# Side-chain swaps in an antibody Fv against acylphosphatase

The antibody Fv covered a patch of acylphosphatase where a glycine-containing loop ran into a helix, flanked by proline-bearing loops and a mix of acidic and basic side chains. All structures and effects on binding described here were predicted rather than measured, and may be mistaken.

Target sequence: MIRRRVVVSGDVQGVFFRDTCRRTAEKHGVAGWVRNLPDGAVEAVFEGEPERVQQLVDWAGEGPPMATVNTVSVHEEEPEGTRGFEIRPSPGGF

Starting design: VH: QVQLVQSGAEVKKPGASVKVSCKASGYTFINFNIHWVRQAPGQGLEWMGRILPYTGITKYAPRLQDRVTMTRDTSTSTVYMELSSLRSEDTAVYYCARDDEDHDSIAYWGQGTTVTVSS VL: DVVMTQSPLSLPVTLGQPASISCKSSQSLAYVPNSHPLNWFQQRPGQSPRRLIYEASNRSSGVPDRFSGSGSGTDFTLKISRVEAEDVGVYYCMQMYQDPLTFGQGTRLEIK

Folding the sequences together gives this model.
Amino acid sequence: MIRRRVVVSGDVQGVFFRDTCRRTAEKHGVAGWVRNLPDGAVEAVFEGEPERVQQLVDWAGEGPPMATVNTVSVHEEEPEGTRGFEIRPSPGGF
Amino acid sequence: QVQLVQSGAEVKKPGASVKVSCKASGYTFINFNIHWVRQAPGQGLEWMGRILPYTGITKYAPRLQDRVTMTRDTSTSTVYMELSSLRSEDTAVYYCARDDEDHDSIAYWGQGTTVTVSS
Amino acid sequence: DVVMTQSPLSLPVTLGQPASISCKSSQSLAYVPNSHPLNWFQQRPGQSPRRLIYEASNRSSGVPDRFSGSGSGTDFTLKISRVEAEDVGVYYCMQMYQDPLTFGQGTRLEIK
Repeated sequence: MIRRRVVVSGDVQGVFFRDTCRRTAEKHGVAGWVRNLPDGAVEAVFEGEPERVQQLVDWAGEGPPMATVNTVSVHEEEPEGTRGFEIRPSPGGF
Repeated sequence: QVQLVQSGAEVKKPGASVKVSCKASGYTFINFNIHWVRQAPGQGLEWMGRILPYTGITKYAPRLQDRVTMTRDTSTSTVYMELSSLRSEDTAVYYCARDDEDHDSIAYWGQGTTVTVSS
Repeated sequence: DVVMTQSPLSLPVTLGQPASISCKSSQSLAYVPNSHPLNWFQQRPGQSPRRLIYEASNRSSGVPDRFSGSGSGTDFTLKISRVEAEDVGVYYCMQMYQDPLTFGQGTRLEIK
């Protein structure tokens, strides 16, 4: 079990990125969450089997049809035993 | 409450430009895309583009991309849409609209700005 | 571009009776299973559009429960269980599957 935090930049908000990310994670059996950041990026955490987490990271570099992904940054974290996959509120937003 | 208040009606001649403003209040302005949608008299709705105020990143409808410019002023919480080289078919009501917070959808609309292009 | 086709374009309805509006897309909007990037808007005479339904079937806050949406893929439906006088206006579907965002032609609902 590994955990990766991903930050995606580009034209990635308002393009169904979060919904598609969740459904893709569910398809691959990956736990975690996704949210919009105030700076226009999308942040996600993926936790699960190494190969399946990599599939989500690879997908995040592509995004849904309306998205234009410019960069993907990836950081390793210690697994937290996360279950399920959810869309979270933006930090510091209303 | 979220409010989008647009500038007043404009009358322009063919070949001119128009710049419509959309002042936002009731939320953190920079965090949400603003879309522009127009409606010619008696016609349906046409999406023109969107801007994310934090980054200034824009996406324009291909039919309009050579003539439309969207900008923002974060100090006044205002988005602008400028359409150049106006033609009579650009006569329309122009709406600004904001994305929803929790879902990728267009949730809030301004009151509309009538732009009339006539000789 | 994804073409959104509504039918009927004109919908006269007797007050208190049900109404149904169809919206069809030129390609599937389901990039992944169970994704439905389809919205419904109401535009009353002289007013701005108002969102009724997001993600094909979810009612926006403050929208009466007589409005419901359904469908997936290419075929979507808006239903009004009992039409009221205030429901007069034009109804638009809109896809958010790919740029440019596109609307149906509109369905004009009138009380006959």

Binder residues are labelled heavy or light, and all others belong to the target. Numbering is sequential along each chain, with no antibody scheme applied. Each candidate was made from the running best, initially the starting design, and compared with it.

## 1. Heavy N31K and heavy D99I

Heavy N31 in CDR-H1 rested against target P38, while heavy D99 in CDR-H3 only grazed G14. Swapping them for lysine and isoleucine was computed to be favorable, and this candidate became the running best.

Heavy K31 lay against target F94 and hydrogen-bonded to its backbone, while heavy I99 still hardly reached G14. Heavy D104 also gained a hydrogen bond to the V15 backbone. The new contacts or the removal of an acid near G14 may have helped, but neither swap was tested alone.

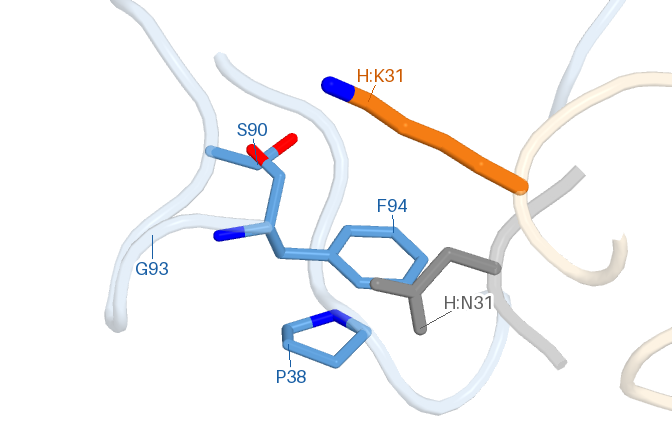
Heavy N31K, with the old side chain in gray, the new one in orange, and target P38, S90, G93 and F94 in blue. Dashes in these pictures mark polar contacts in a single prediction; a bond that most other predictions lack is treated as absent in the text.

## 2. Heavy R50K

Lysine replaced heavy R50 in CDR-H2, which formed a salt bridge with target D11 and a hydrogen bond to the M66 backbone. The swap was computed to be strongly unfavorable.

Heavy K50 kept the salt bridge but lost the backbone bond, and heavy I57 came away from D11. Charge alone seemed insufficient, probably because arginine's longer, branched end could serve both partners at once.

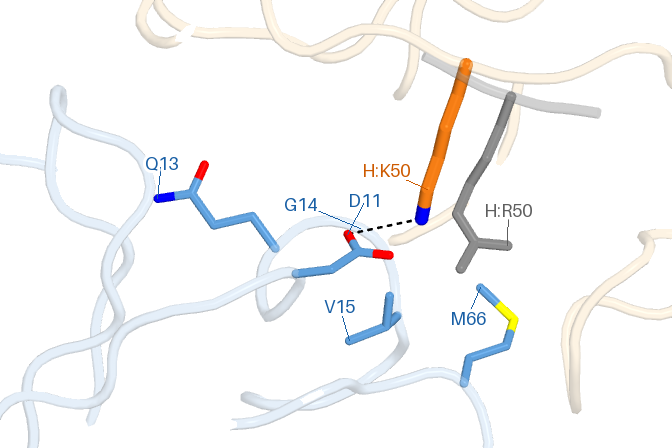
Heavy R50K beside target D11, Q13 and M66.

## 3. Heavy Y54L

Heavy Y54 in CDR-H2 leaned on target P38 and D39. Leucine here was computed to be favorable and was carried forward.

Heavy L54 kept P38 and touched F94 in place of D39, while heavy I99 settled against G14. A smaller side chain may have fitted this spot more easily than the tyrosine ring.

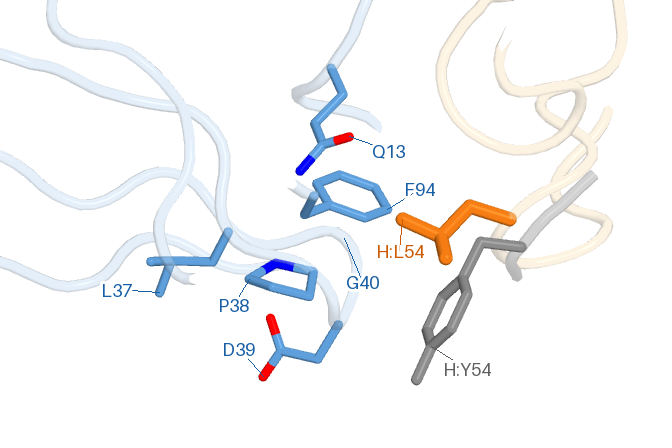
Heavy Y54L with target P38, D39 and F94.

## 4. Light Y31L and light P33D

In CDR-L1, light Y31 contacted target T20, P64 and P65 and hydrogen-bonded to W59 and the G63 backbone, while light P33 touched K27. The candidate with leucine and aspartate at these positions was computed to be unfavorable and was set aside.

Light L31 touched only P65. Light D33 met T20 and formed a salt bridge with R23, but light V32 lost its contacts with both, and light N34 lost its backbone bond to R23. The new bridge may not have repaid the disturbance to the loop, though this pair alone could not show which swap was responsible.

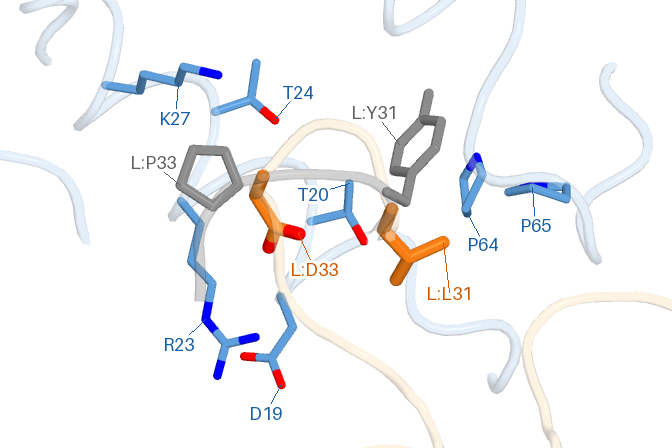
Light Y31L and light P33D near target T20, R23, K27 and P65.

## 5. Light Y31L

The leucine swap was made alone, again removing the tyrosine that reached target T20, W59, G63, P64 and P65. It was computed to be favorable and joined the running best.

Light L31 sat against F16 and P65, a nonpolar pair that plausibly suited leucine, and light N34 added a hydrogen bond to R23. The tyrosine's hydrogen bonds were apparently dispensable. Since candidate 4 differed only by light P33D, that swap was the likely liability there, perhaps because proline helped shape the loop.

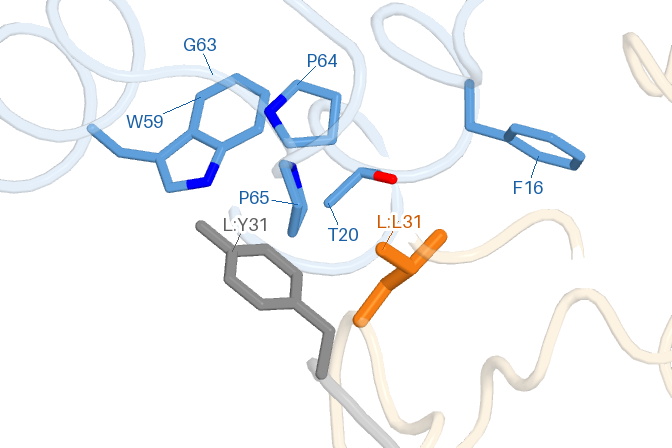
Light Y31L among target F16, T20, W59 and P65.

## 6. Heavy I99F and light Q98Y

Aromatic residues replaced heavy I99, which lay against target G14, and light Q98 in CDR-L3, which skimmed P65 and M66. Together they were computed to be strongly unfavorable.

Heavy F99 reached G14 and F16, and light Y98 rested on P65. However, heavy D104 lost its G14 contact and its bond to the V15 backbone, ending up near the like-charged D19. The phenylalanine may have crowded CDR-H3, although its effect was not isolated.

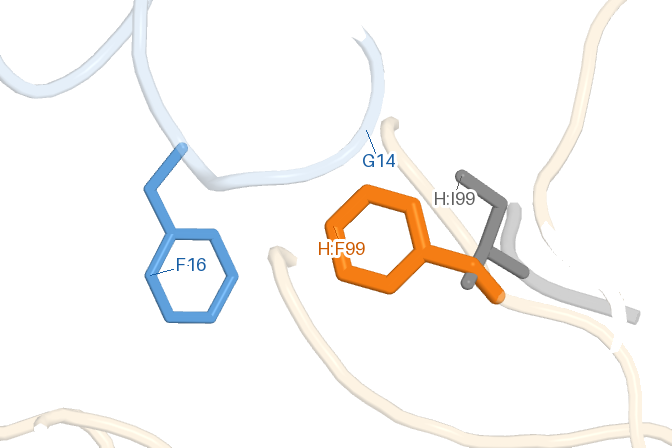
Heavy I99F next to target G14 and F16.

## 7. Heavy K59D

This swap reversed the charge of heavy K59 in CDR-H2, which made a salt bridge with target D11 and a hydrogen bond to T68. The reversal was computed to be unfavorable.

Heavy D59 placed a negative charge beside D11, and heavy R50 lost its links to both D11 and M66. Repulsion probably unsettled the whole polar cluster.

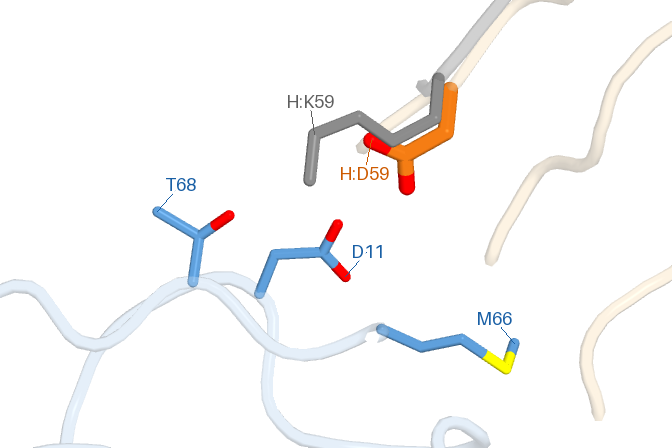
Heavy K59D with target D11, M66 and T68.

## 8. Light N34H

Light N34 in CDR-L1 lay along target R23, hydrogen-bonding to it through both backbone and side chain. Histidine in its place was computed to be about neutral, so the running best stood.

Light H34 retained only the backbone bond, suggesting that the asparagine side chain had contributed little.

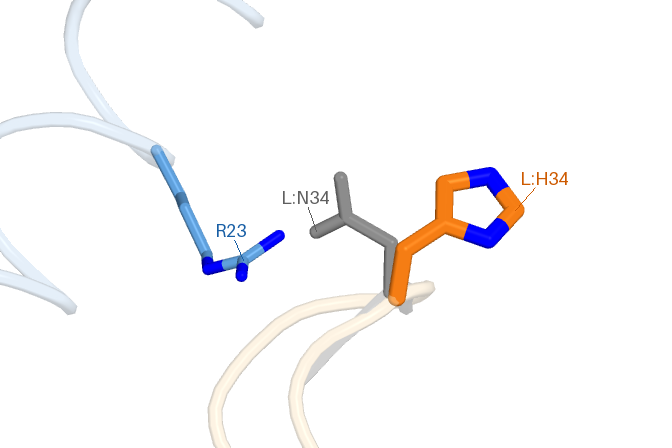
Light N34H beside target R23.

## 9. Light Y97F

Light Y97 in CDR-L3 rested on target P65. Removing its hydroxyl by a swap to phenylalanine was computed to make little difference, and tyrosine stayed.

Light F97 still covered P65, so the ring seemed sufficient for this contact. Aromatic faces commonly sit well against proline.

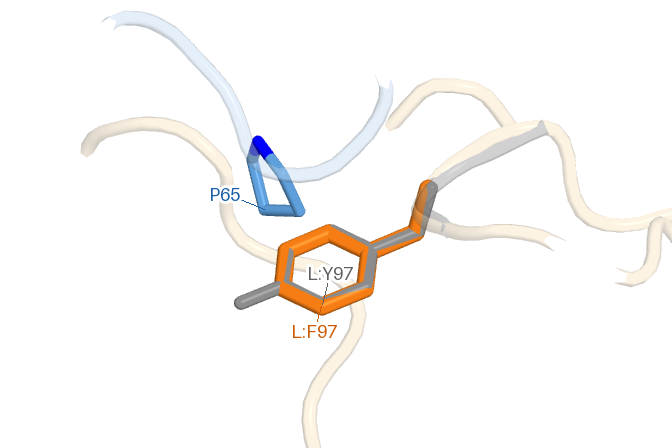
Light Y97F next to target P65.

## 10. Heavy L52W

Tryptophan replaced heavy L52, a CDR-H2 residue that scarcely reached target Q13. The effect was computed to be roughly neutral, and the swap was not kept.

Heavy W52 spread over D11, Q13 and G40, but heavy L54 lost touch with P38 and F94. The gains and losses may have cancelled.

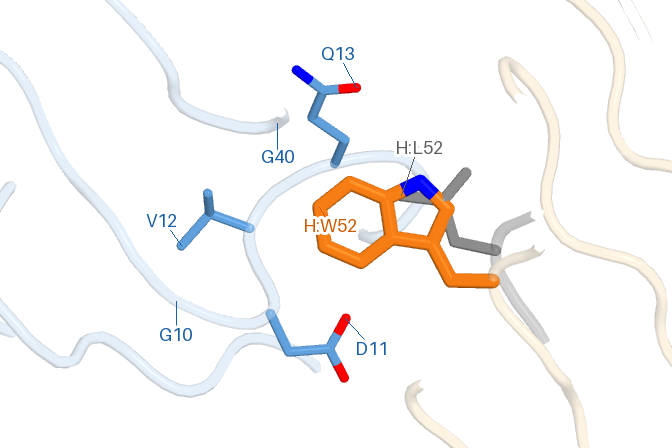
Heavy L52W with target D11, Q13 and G40.

## 11. Heavy K31T and heavy I57E

Heavy K31 held target F94 through packing and a bond to its backbone, and heavy I57 in CDR-H2 lay against D11. Changing them to threonine and glutamate was computed to be unfavorable.

Heavy T31 made no lasting contact, heavy L54 also lost F94, and heavy E57 brought an acid close to D11. Either the release of F94 or charge repulsion could have explained the result.

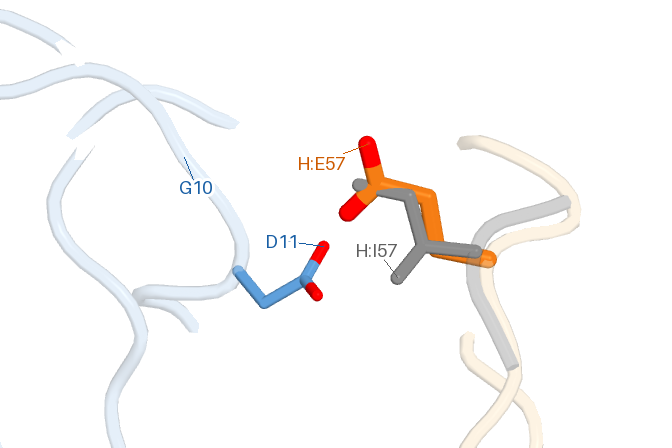
Heavy I57E near target G10 and D11.

## 12. Light S35L

Light S35 in CDR-L1 touched target R23. With leucine there, the candidate was computed to be about level with the running best, which was retained.

Light L35 contacted D19 as well as R23, and light E55 gained a salt bridge with R23. Heavy E101 lost its backbone bond to R18, which may have offset those additions.

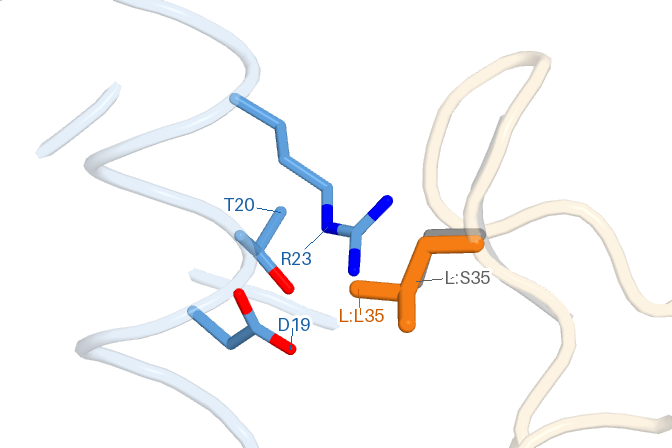
Light S35L beside target D19, T20 and R23.

## 13. Heavy L54N and light D99E

Heavy L54, against target P38 and F94, became asparagine, and light D99 in CDR-L3, at the fringe of M66, became glutamate. The pair was computed to be essentially neutral and was not carried forward.

Heavy N54 hydrogen-bonded to the P38 backbone, and light E99 reached M66 while light M96 lost it. Unless the swaps masked each other, modest size seemed to matter more than hydrophobicity at heavy position 54.

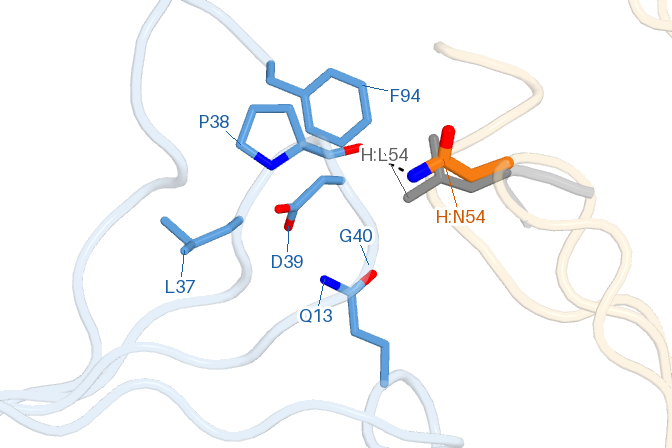
Heavy L54N with target P38, D39 and F94.

## 14. Heavy D104V

Heavy D104 in CDR-H3 touched target G14 and F16, hydrogen-bonded to the backbone of V15 and F16, and formed a salt bridge with R18. Its swap to valine was computed to be strongly unfavorable.

Heavy V104 kept only the packing against F16, and light N34 lost its hydrogen bonds to R23. A carboxylate suits the backbone NH groups exposed near the start of a helix, and valine probably left them without a partner.

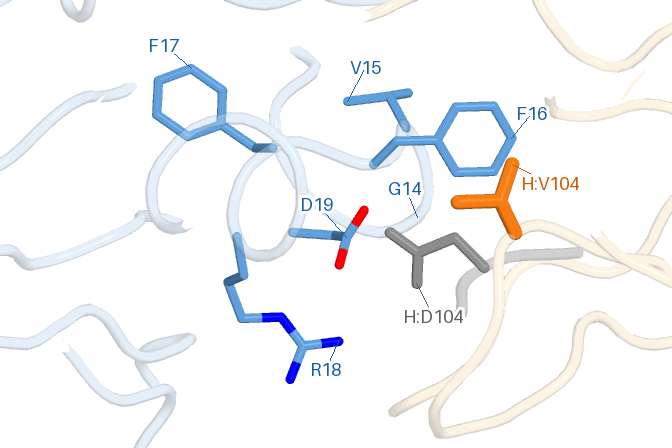
Heavy D104V among target G14, V15, F16 and R18.

## 15. Heavy K31E and light D99E

Glutamate replaced both heavy K31, which lay on target F94 and bonded to its backbone, and light D99, which brushed M66. Little net change was computed, and neither swap was adopted.

Heavy E31 stayed against F94 without the hydrogen bond, and light E99 again met M66. A positive charge at heavy position 31 therefore seemed unnecessary, although contact with F94 may still have mattered.

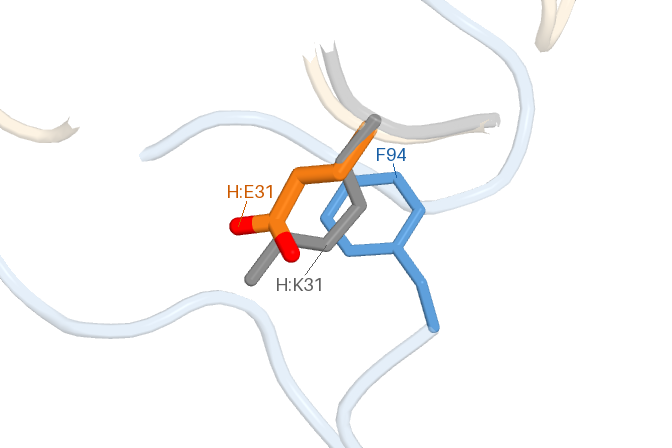
Heavy K31E beside target F94.

## 16. Heavy E101R and light N34P

The backbone of heavy E101 in CDR-H3 hydrogen-bonded to target R18, and light N34 held R23 through backbone and side chain. Introducing arginine and proline, respectively, was computed to be highly unfavorable.

Heavy R101 had no stable target contact, and light P34 barely reached R23. The arginine may have been repelled by R18, or the proline may have bent CDR-L1 away from R23. Their effects could not be separated.

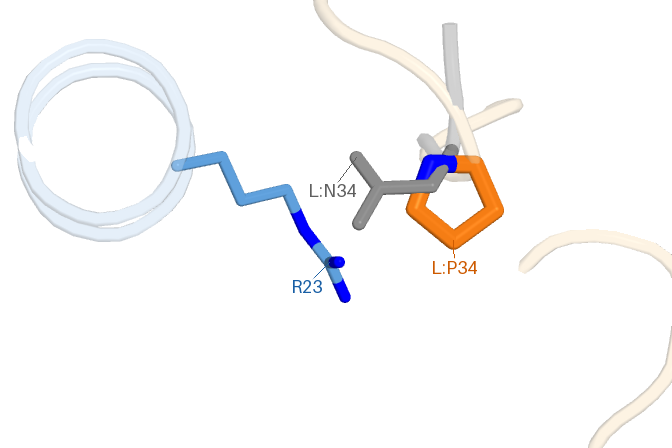
Light N34P near target R23.

## 17. Heavy I99H

Histidine took the place of heavy I99, which sat against target G14. This was computed to be unfavorable by a wide margin.

Heavy H99 still touched G14, and heavy E101 gained a salt bridge with R18. As in candidate 6, though, heavy D104 lost its G14 contact and V15 bond and lay near D19. The repeated pattern suggested that a ring at heavy position 99 displaced that aspartate.

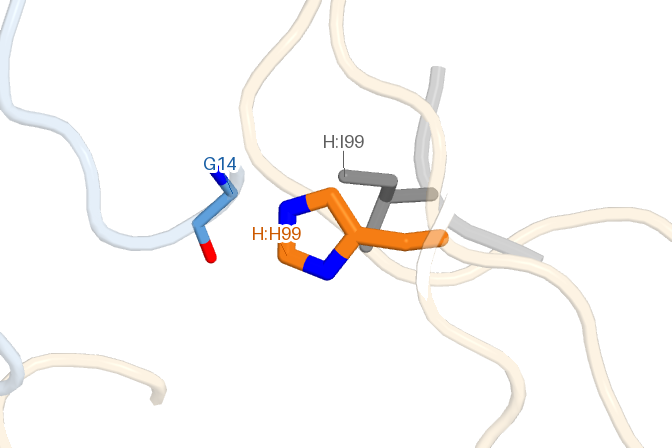
Heavy I99H next to target G14.

## 18. Heavy N33Q

Heavy N33 in CDR-H1 hydrogen-bonded to the backbone of target Q13. Lengthening it to glutamine was computed to be about neutral, leaving the running best unchanged.

Heavy Q33 preserved the bond and also touched G14, so either amide appeared able to fill the role.

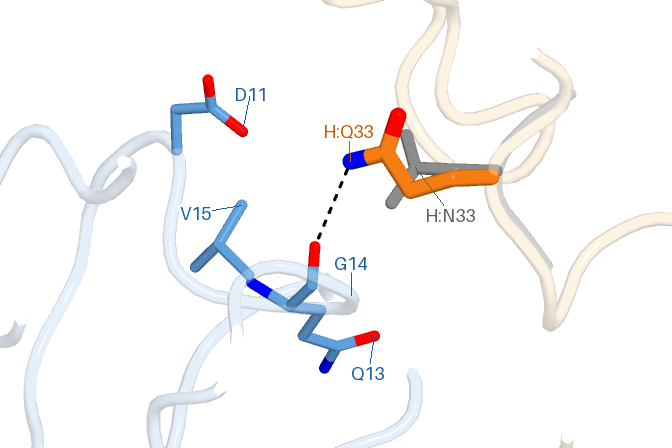
Heavy N33Q with target Q13 and G14.

## The overall best design

Candidate 5 was the overall best, carrying heavy N31K, heavy Y54L, heavy D99I and light Y31L. It was computed to be far more favorable than the starting design, and its interface was predicted with confidence.

Final design: VH: QVQLVQSGAEVKKPGASVKVSCKASGYTFIKFNIHWVRQAPGQGLEWMGRILPLTGITKYAPRLQDRVTMTRDTSTSTVYMELSSLRSEDTAVYYCARIDEDHDSIAYWGQGTTVTVSS VL: DVVMTQSPLSLPVTLGQPASISCKSSQSLALVPNSHPLNWFQQRPGQSPRRLIYEASNRSSGVPDRFSGSGSGTDFTLKISRVEAEDVGVYYCMQMYQDPLTFGQGTRLEIK

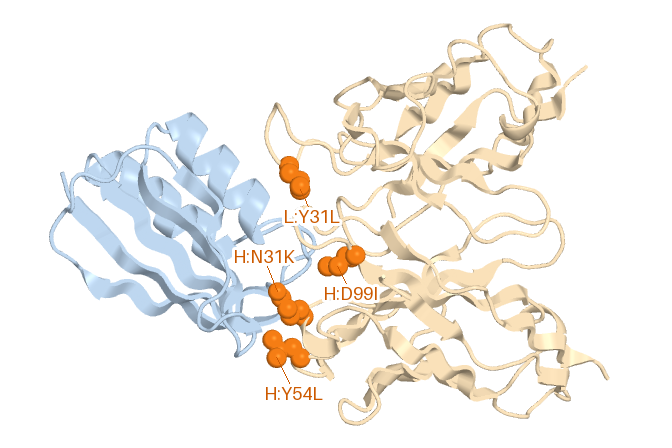
The whole final complex, with the target in pale blue, the binder in pale orange and the side chains that differ from the start as orange spheres.

## What this target wanted from a binder

The predictions favored two polar anchors. One was aspartate at heavy 104, meeting the backbone of target V15 and F16 and the charge of R18. The other was arginine at heavy 50, supported by lysine at heavy 59, around target D11.

Beside these, the predictions favored moderately sized side chains: isoleucine at heavy 99 over G14, leucine at light 31 against F16 and P65, and something smaller than tyrosine at heavy 54 by P38. With less certainty, they also favored a long side chain at heavy 31 reaching F94, and a CDR-L1 that kept light P33 and the backbone bond from light 34 to R23.

They disfavored rings at heavy 99, lysine at heavy 50, valine at heavy 104 and acids in CDR-H2 facing D11. Extra bulk at heavy 52 or light 35 brought no predicted gain, so preserving the anchors appeared to matter more than adding contacts.